Antibody Fv variants against the protein Q58428

The target was the protein with UniProt accession Q58428, and the sequence used may cover only one of its domains. The site was a patch made mostly of loops, with some helix and strand residues alongside.

Target sequence: SGGKDINYIEVNYEIKKGSLFPPGFVDCNENISYNDEVVLIKDDTFLGIGRALMSGFEMKKAKHGALVNIRNVKS

Starting Fv: VH: QITLKESGPTLVKPTQTLTLTCSFSGFSLTTSGMGVGWIRQPPGKALEWLALIDYDDGKIHTTSLKTRLTISKDTSKNQVVLTMTNMDPVDTATYYCAREYYDKYSGSDYFDYWGQGTTVTVSS VL: ELVLTQPPSVSAAPGQKVTISCSGSSSNIENVYVSWYQQLPGTAPKLLIYDNNKRPSGIPDRFSGSKSGTSATLGITGLQTGDEADYYCGTFDSYRRGYVFGGGTELTVL

Predicted complex (target, then binder):
């Protein structure tokens, strides 16, 4: 996808439908808001689309609970 | 055998600080996935989760009481301590501590062993 | 924020089946685990079901759990008078950053 001004979330693994938890999280646009649609990326490669379960600011410090509902995964 | 037991004062005056201790055995807060949470229940009312502390020193507190609650642990003594400031008669409840199991990879999250509870009355 | 709604009470005769619902206020419980707790009169809660549908050791298989969409369900078959209790669902709410219990359901066995 594009630059860092979109609702991106960087992950460290190949995702599947379900939830993103903190161990798989690398970084994100901190301006993401609860319930926003987000794009999941790894090494600048688009992996899928999800829905934020907290703000990007909170994602960066969360240790507990799901961060994103992963809705669609690129086949 | 896993056990937890709450201790502390049973009567507290309004504005005072409540300190409750959870003493447990049969598991360690150094073990991955282990945590201890505090839950209260006013007479005749529903369970209300208050706070938890886990093996990785992660701490979370219910948002409505966040400024009043402090949770800490002493892993060498197998104890967790909850402090709640500015007690009010509405805080009268039975307070439970319970072991939390949390799997940070799958999101499994539940309280599998509970203490018997301690009833705290806040009255002038 | 997530609110877990349960019926305040349910009742059924001994030997019958009952279900207790736990409805989330949005889709935010869709991808998280739900647990169920039994609280017999005058006692501490006890874990009854975890991870939506799993039973801890010692819980008989007449207790079952399921989850679909934004709703979780506890099922109890072969009701006994000893099942009279309050039942609570619970889950972790990422938005509130805390654990949430439902309001509880009082089961009466008539």

All structures and outcomes below were computed from a structural model, so they are plausible predictions that no measurement has verified. Binder residues are marked HC (heavy chain) or LC (light chain), and numbering runs sequentially along each chain instead of following an antibody scheme.

In the starting model, HC Glu100 and HC Asp109 hydrogen bonded to target His64, while HC Tyr102 and LC Phe92 lay against it. HC Lys104 and HC Tyr105 rested on target Pro23. Elsewhere, LC Asn31 met target Gly18, Ser19 and Asn69, LC Tyr95 leaned on target Tyr34, and LC Arg97 formed a salt bridge with target Glu58. Each design was made from the running best and compared with it, beginning with this Fv.

1. The LC F92S variant was predicted to bind the target far worse. LC Phe92, in CDR-L3, had covered target His64 and Gly65, and with serine there the Fv could not be placed reliably on the target. That left no new contacts to inspect, but a small hydroxyl side chain presumably could not replace the surface of an aromatic ring. The starting Fv remained the running best.

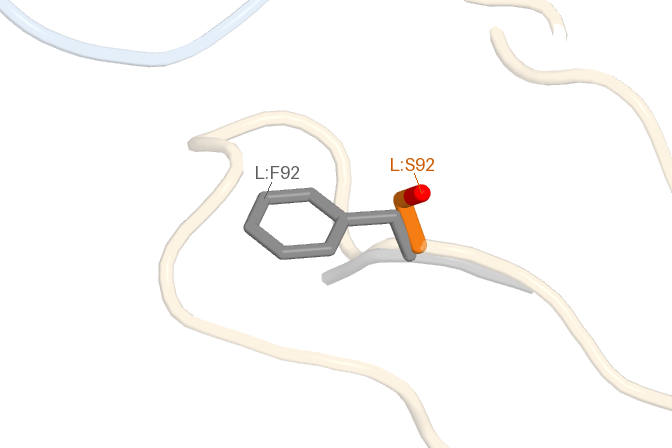
LC F92S, with the old binder laid onto the new pose, the old side chain gray and the new one orange; target residues, blue in these close-ups, are too distant to be drawn here. In every panel, a dashed line is a polar contact in that particular model; some don't hold up in repeat predictions, and the text doesn't count them.

2. Given LC S27E, the binder was expected to bind the target about as well as before. LC Ser27, in CDR-L1, had only grazed target Asn69. The glutamate formed salt bridges with target Arg51 and Arg71, while LC Asn31 stopped packing against target Asn69. That loss may have offset the gain, and surface charge pairs often do little more than repay the cost of shedding water. The substitution was not kept.

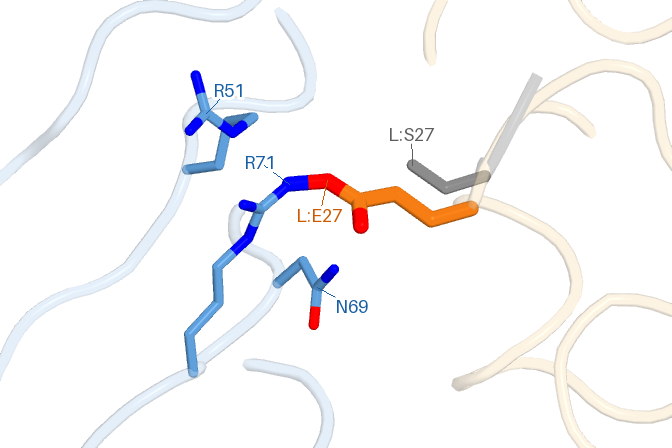
LC S27E with target Arg51, Asn69 and Arg71.

3. The short version for LC F92W: better predicted binding. Where phenylalanine had contacted target His64 and Gly65, tryptophan lay against His64 alone, and HC Ile60 now reached that histidine too. Taken with the serine result, this suggested that the position favored a large aromatic side chain, perhaps because the broader indole helped enclose the histidine ring. This design became the running best.

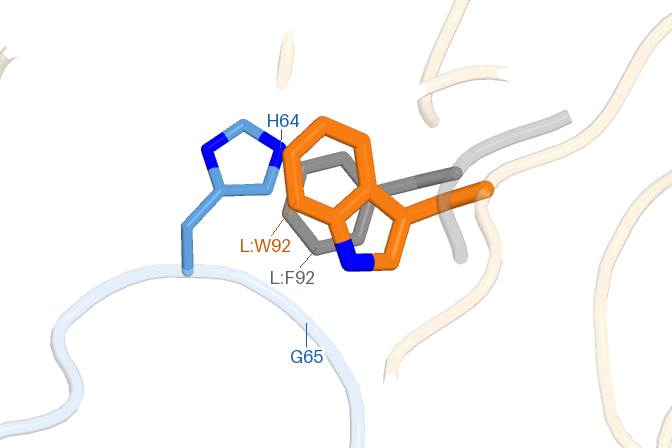
LC F92W with target His64 and Gly65.

4. The computed affinity of the LC Y95M variant, set against the running best, came out behind. LC Tyr95, in CDR-L3, had rested against target Tyr34. Methionine kept that contact and added a hydrogen bond between its backbone and that of target Leu53, while LC Arg97 gained packing against target Glu58. These additions did not explain the decline, though a flat, rigid ring may suit target Tyr34 better than a flexible chain. Tyrosine was retained.

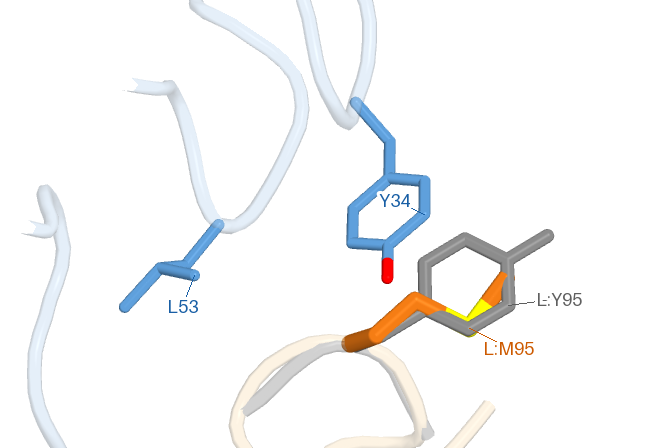
LC Y95M beside target Tyr34 and Leu53.

5. The LC N31I variant bound the target better, according to the model. In CDR-L1, LC Asn31 had touched target Gly18 and hydrogen bonded to target Asn69, with its backbone bonding to target Ser19. Isoleucine gave up those interactions and settled against target Leu53 and Asn69. Covering a nonpolar leucine with a branched hydrocarbon was plausibly worth more than hydrogen bonds that water could also supply. The substitution joined LC F92W in the running best.

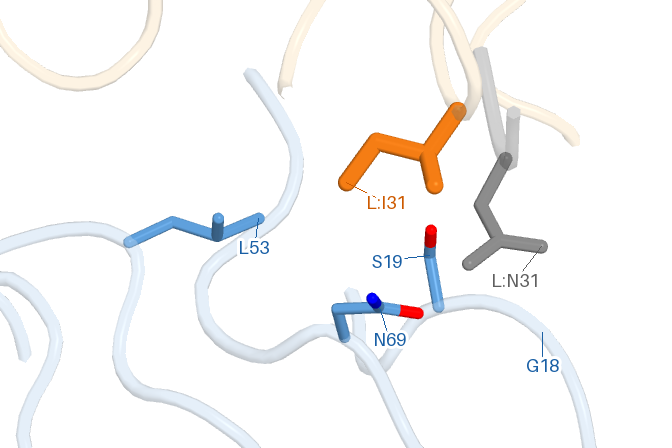
LC N31I among target Gly18, Ser19, Leu53 and Asn69.

6. With HC E100Y, the binder was predicted to bind the target far worse. HC Glu100, in CDR-H3, had hydrogen bonded to target His64, and the tyrosine variant yielded no trustworthy arrangement of the complex. A carboxylate is a natural partner for a histidine NH, and a bulky phenol may have both removed that pairing and crowded the neighboring residues. The running best kept its glutamate.

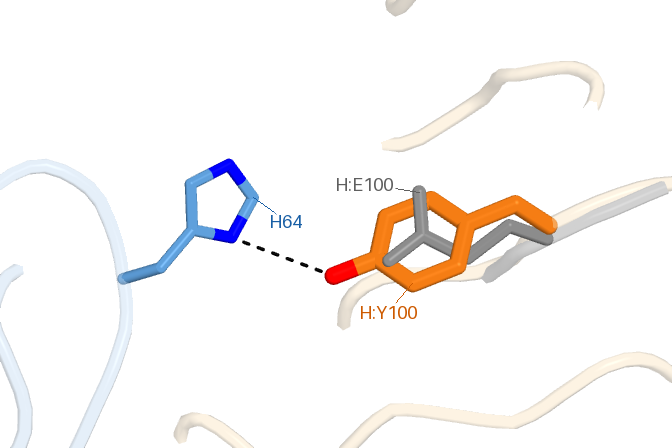
HC E100Y with target His64, the old binder laid onto the new pose.

7. In short, HC I60W gave about the same predicted binding. Tryptophan at this CDR-H2 position contacted target His64, as isoleucine had. HC Asp56 gained contact with target Lys63, and the backbone of LC Glu1 bonded to target Tyr34. Meanwhile LC Asn28 lost its hydrogen bonds to target Tyr34 and Arg51 and replaced LC Ile31 against target Leu53. The gains and losses appeared to cancel, and the running best was unchanged.

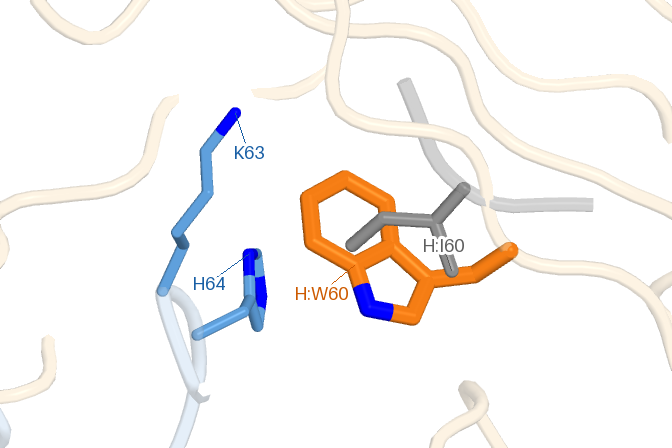
HC I60W with target Lys63 and His64.

8. The modelled affinity of the HC I60Y variant came out roughly even with the running best. Tyrosine also preserved the contact with target His64. The light chain contacts shifted much as in the previous design, and LC Asn28 additionally hydrogen bonded to target Asn69. With both aromatics performing like isoleucine, extra bulk at this position seemed to offer nothing, and this substitution was also left behind.

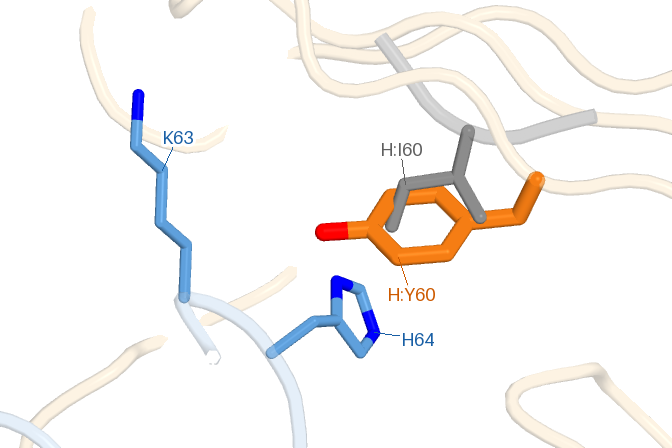
HC I60Y with target Lys63 and His64.

9. The HC I60E variant was computed to bind the target slightly better. Isoleucine had sat against target His64, whereas glutamate only brushed it and target Lys63. LC Arg97 also came near target Lys61, a pairing of like charges. The contacts offered no clear reason for the gain, although an acid near the lysine and histidine may have supplied some longer-range attraction. This became the running best, now carrying LC F92W + LC N31I + HC I60E.

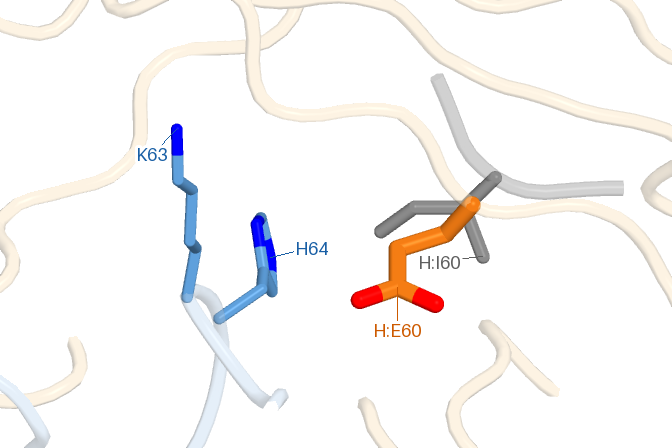
HC I60E with target Lys63 and His64.

10. Once given HC K104Q, the binder was expected to bind the target slightly worse. Both side chains at this CDR-H3 position lay against target Pro23. HC Tyr102 gained packing with target Gly65 and LC Arg97 was no longer close to target Lys61, but HC Leu52 lost its contact with target His64. That loss may have tipped the balance, though so small a difference was hard to assign. Lysine stayed.

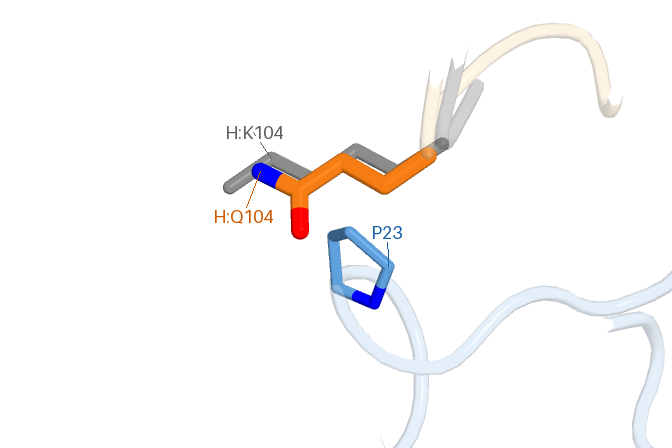
HC K104Q beside target Pro23.

11. The short version for LC V32D: worse predicted binding. LC Val32, in CDR-L1, had made no consistent contact with the target, while aspartate lay against target Phe21, a poor partner for a charged group. HC Asp54 gained a hydrogen bond to target His64, and HC Glu60 packed against target Lys63 and bonded to its backbone. However, HC Tyr102 lost its bond to the backbone of target Gly65, HC Tyr105 left target Pro23, and LC Asn28 lost its bond to target Tyr34. The substitution seemed to disturb the fit of both chains and was dropped.

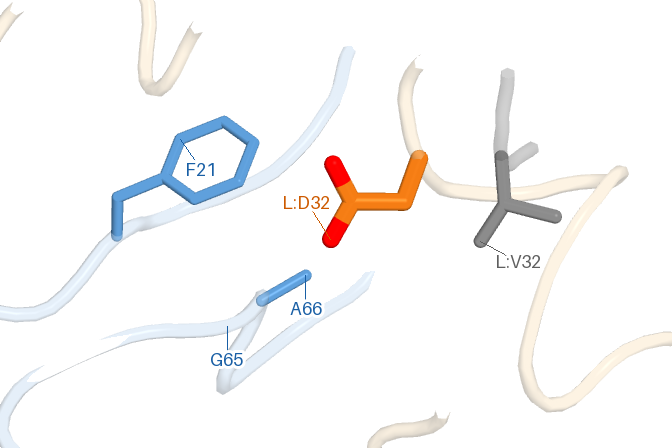
LC V32D with target Phe21, Gly65 and Ala66.

12. Set against the running best, the predicted affinity of the LC I31M variant fell far behind. Methionine still touched target Asn69 but left target Leu53, instead contacting target Gly18 and bonding through its backbone to target Ser19, much as asparagine had. LC Ser27 gained a hydrogen bond to target Arg51, while LC Arg97 moved away from target Lys61 and lost its salt bridge with target Glu58. Being nonpolar was apparently not enough here, and the compact, branched shape of isoleucine probably mattered. Isoleucine was kept.

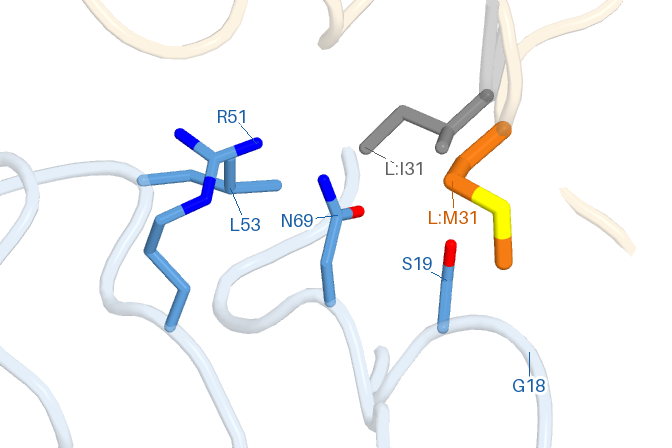
LC I31M among target Gly18, Ser19, Arg51, Leu53 and Asn69.

13. The LC V32N variant was modelled as binding the target far worse. Although valine had no lasting target contact, asparagine left the model without a dependable binding geometry, so contacts could not explain the result. Since neutral asparagine and charged aspartate both hurt, charge alone was an unlikely cause. Valine may instead have supported the shape of the surrounding loops, and it remained in the running best.

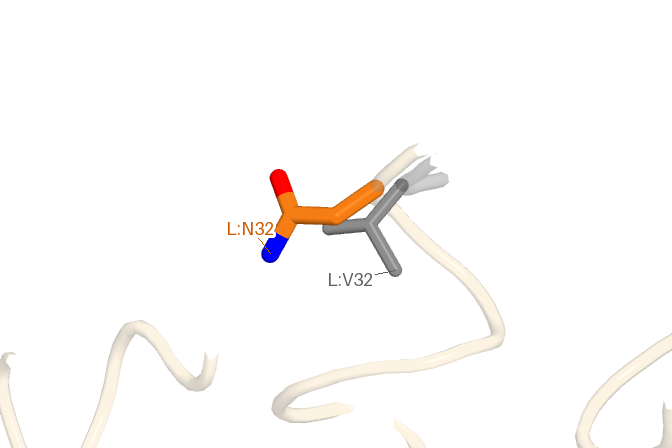
LC V32N, with the old binder laid onto the new pose and no target residue near enough to be drawn.

14. Given LC N28W, the binder was predicted to bind the target worse. LC Asn28, in CDR-L1, had hydrogen bonded to target Tyr34 and Arg51, whereas tryptophan found no stable partner. A new salt bridge from LC Glu30 to target Arg71 and a backbone bond between LC Tyr95 and target Leu53 did not make up the difference. Designs 7 and 8 had lost the same asparagine bonds without a net cost, but there the residue made other contacts, so losing touch altogether may have been the problem. The substitution was not kept.

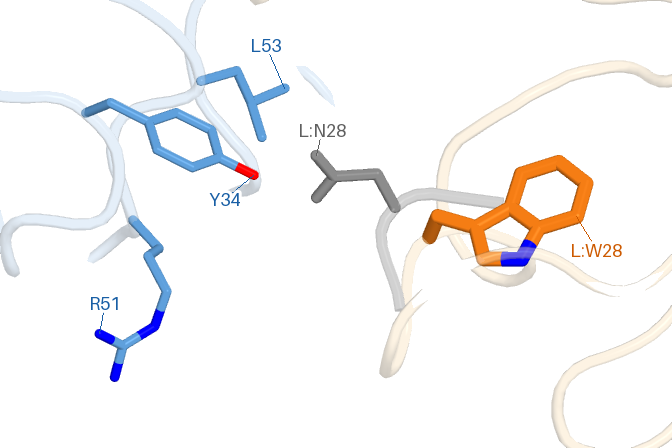
LC N28W with target Tyr34, Arg51 and Leu53.

The overall best was design 9, LC F92W + LC N31I + HC I60E. It was predicted to bind far better than the starting Fv, with moderate confidence in the modelled interface.

Final Fv: VH: QITLKESGPTLVKPTQTLTLTCSFSGFSLTTSGMGVGWIRQPPGKALEWLALIDYDDGKEHTTSLKTRLTISKDTSKNQVVLTMTNMDPVDTATYYCAREYYDKYSGSDYFDYWGQGTTVTVSS VL: ELVLTQPPSVSAAPGQKVTISCSGSSSNIEIVYVSWYQQLPGTAPKLLIYDNNKRPSGIPDRFSGSKSGTSATLGITGLQTGDEADYYCGTWDSYRRGYVFGGGTELTVL

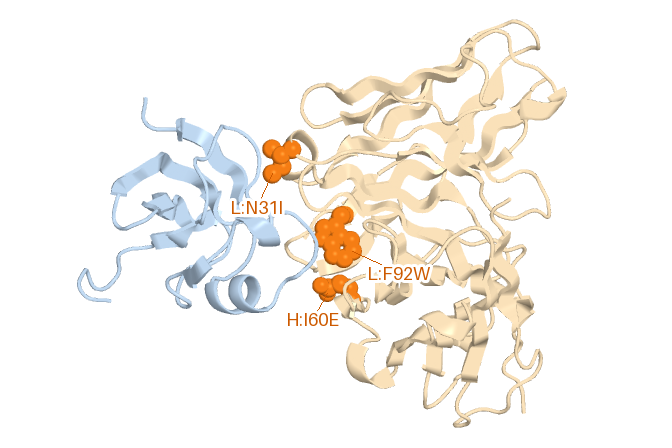
The whole final complex, with the target pale blue, the binder pale orange and the side chains that differ from the start as orange spheres.

As for what this target wants, the predictions favored a binder that surrounded target His64. That meant acidic hydrogen bond partners at HC Glu100 and HC Asp109, aromatic rings at LC Trp92 and HC Tyr102, and nonpolar contact from HC Leu52, although only HC 100 and LC 92 among these were varied. Nearby, HC 60 tolerated aromatics and slightly preferred glutamate. Further out, the favored design had branched, nonpolar LC Ile31 against target Leu53 and Asn69, aromatic LC Tyr95 on target Tyr34, and small, polar LC Asn28 bonding to target Tyr34 and Arg51. It also kept HC Lys104 and HC Tyr105 on target Pro23, and LC Arg97 paired with target Glu58.

The predictions argued against serine at LC 92, bulky rings at HC 100 or LC 28, methionine at LC 31 or LC 95, and polar replacements for LC Val32. They favored side chains of the right shape and character for each position, and an added salt bridge or hydrogen bond did not by itself ensure better predicted binding.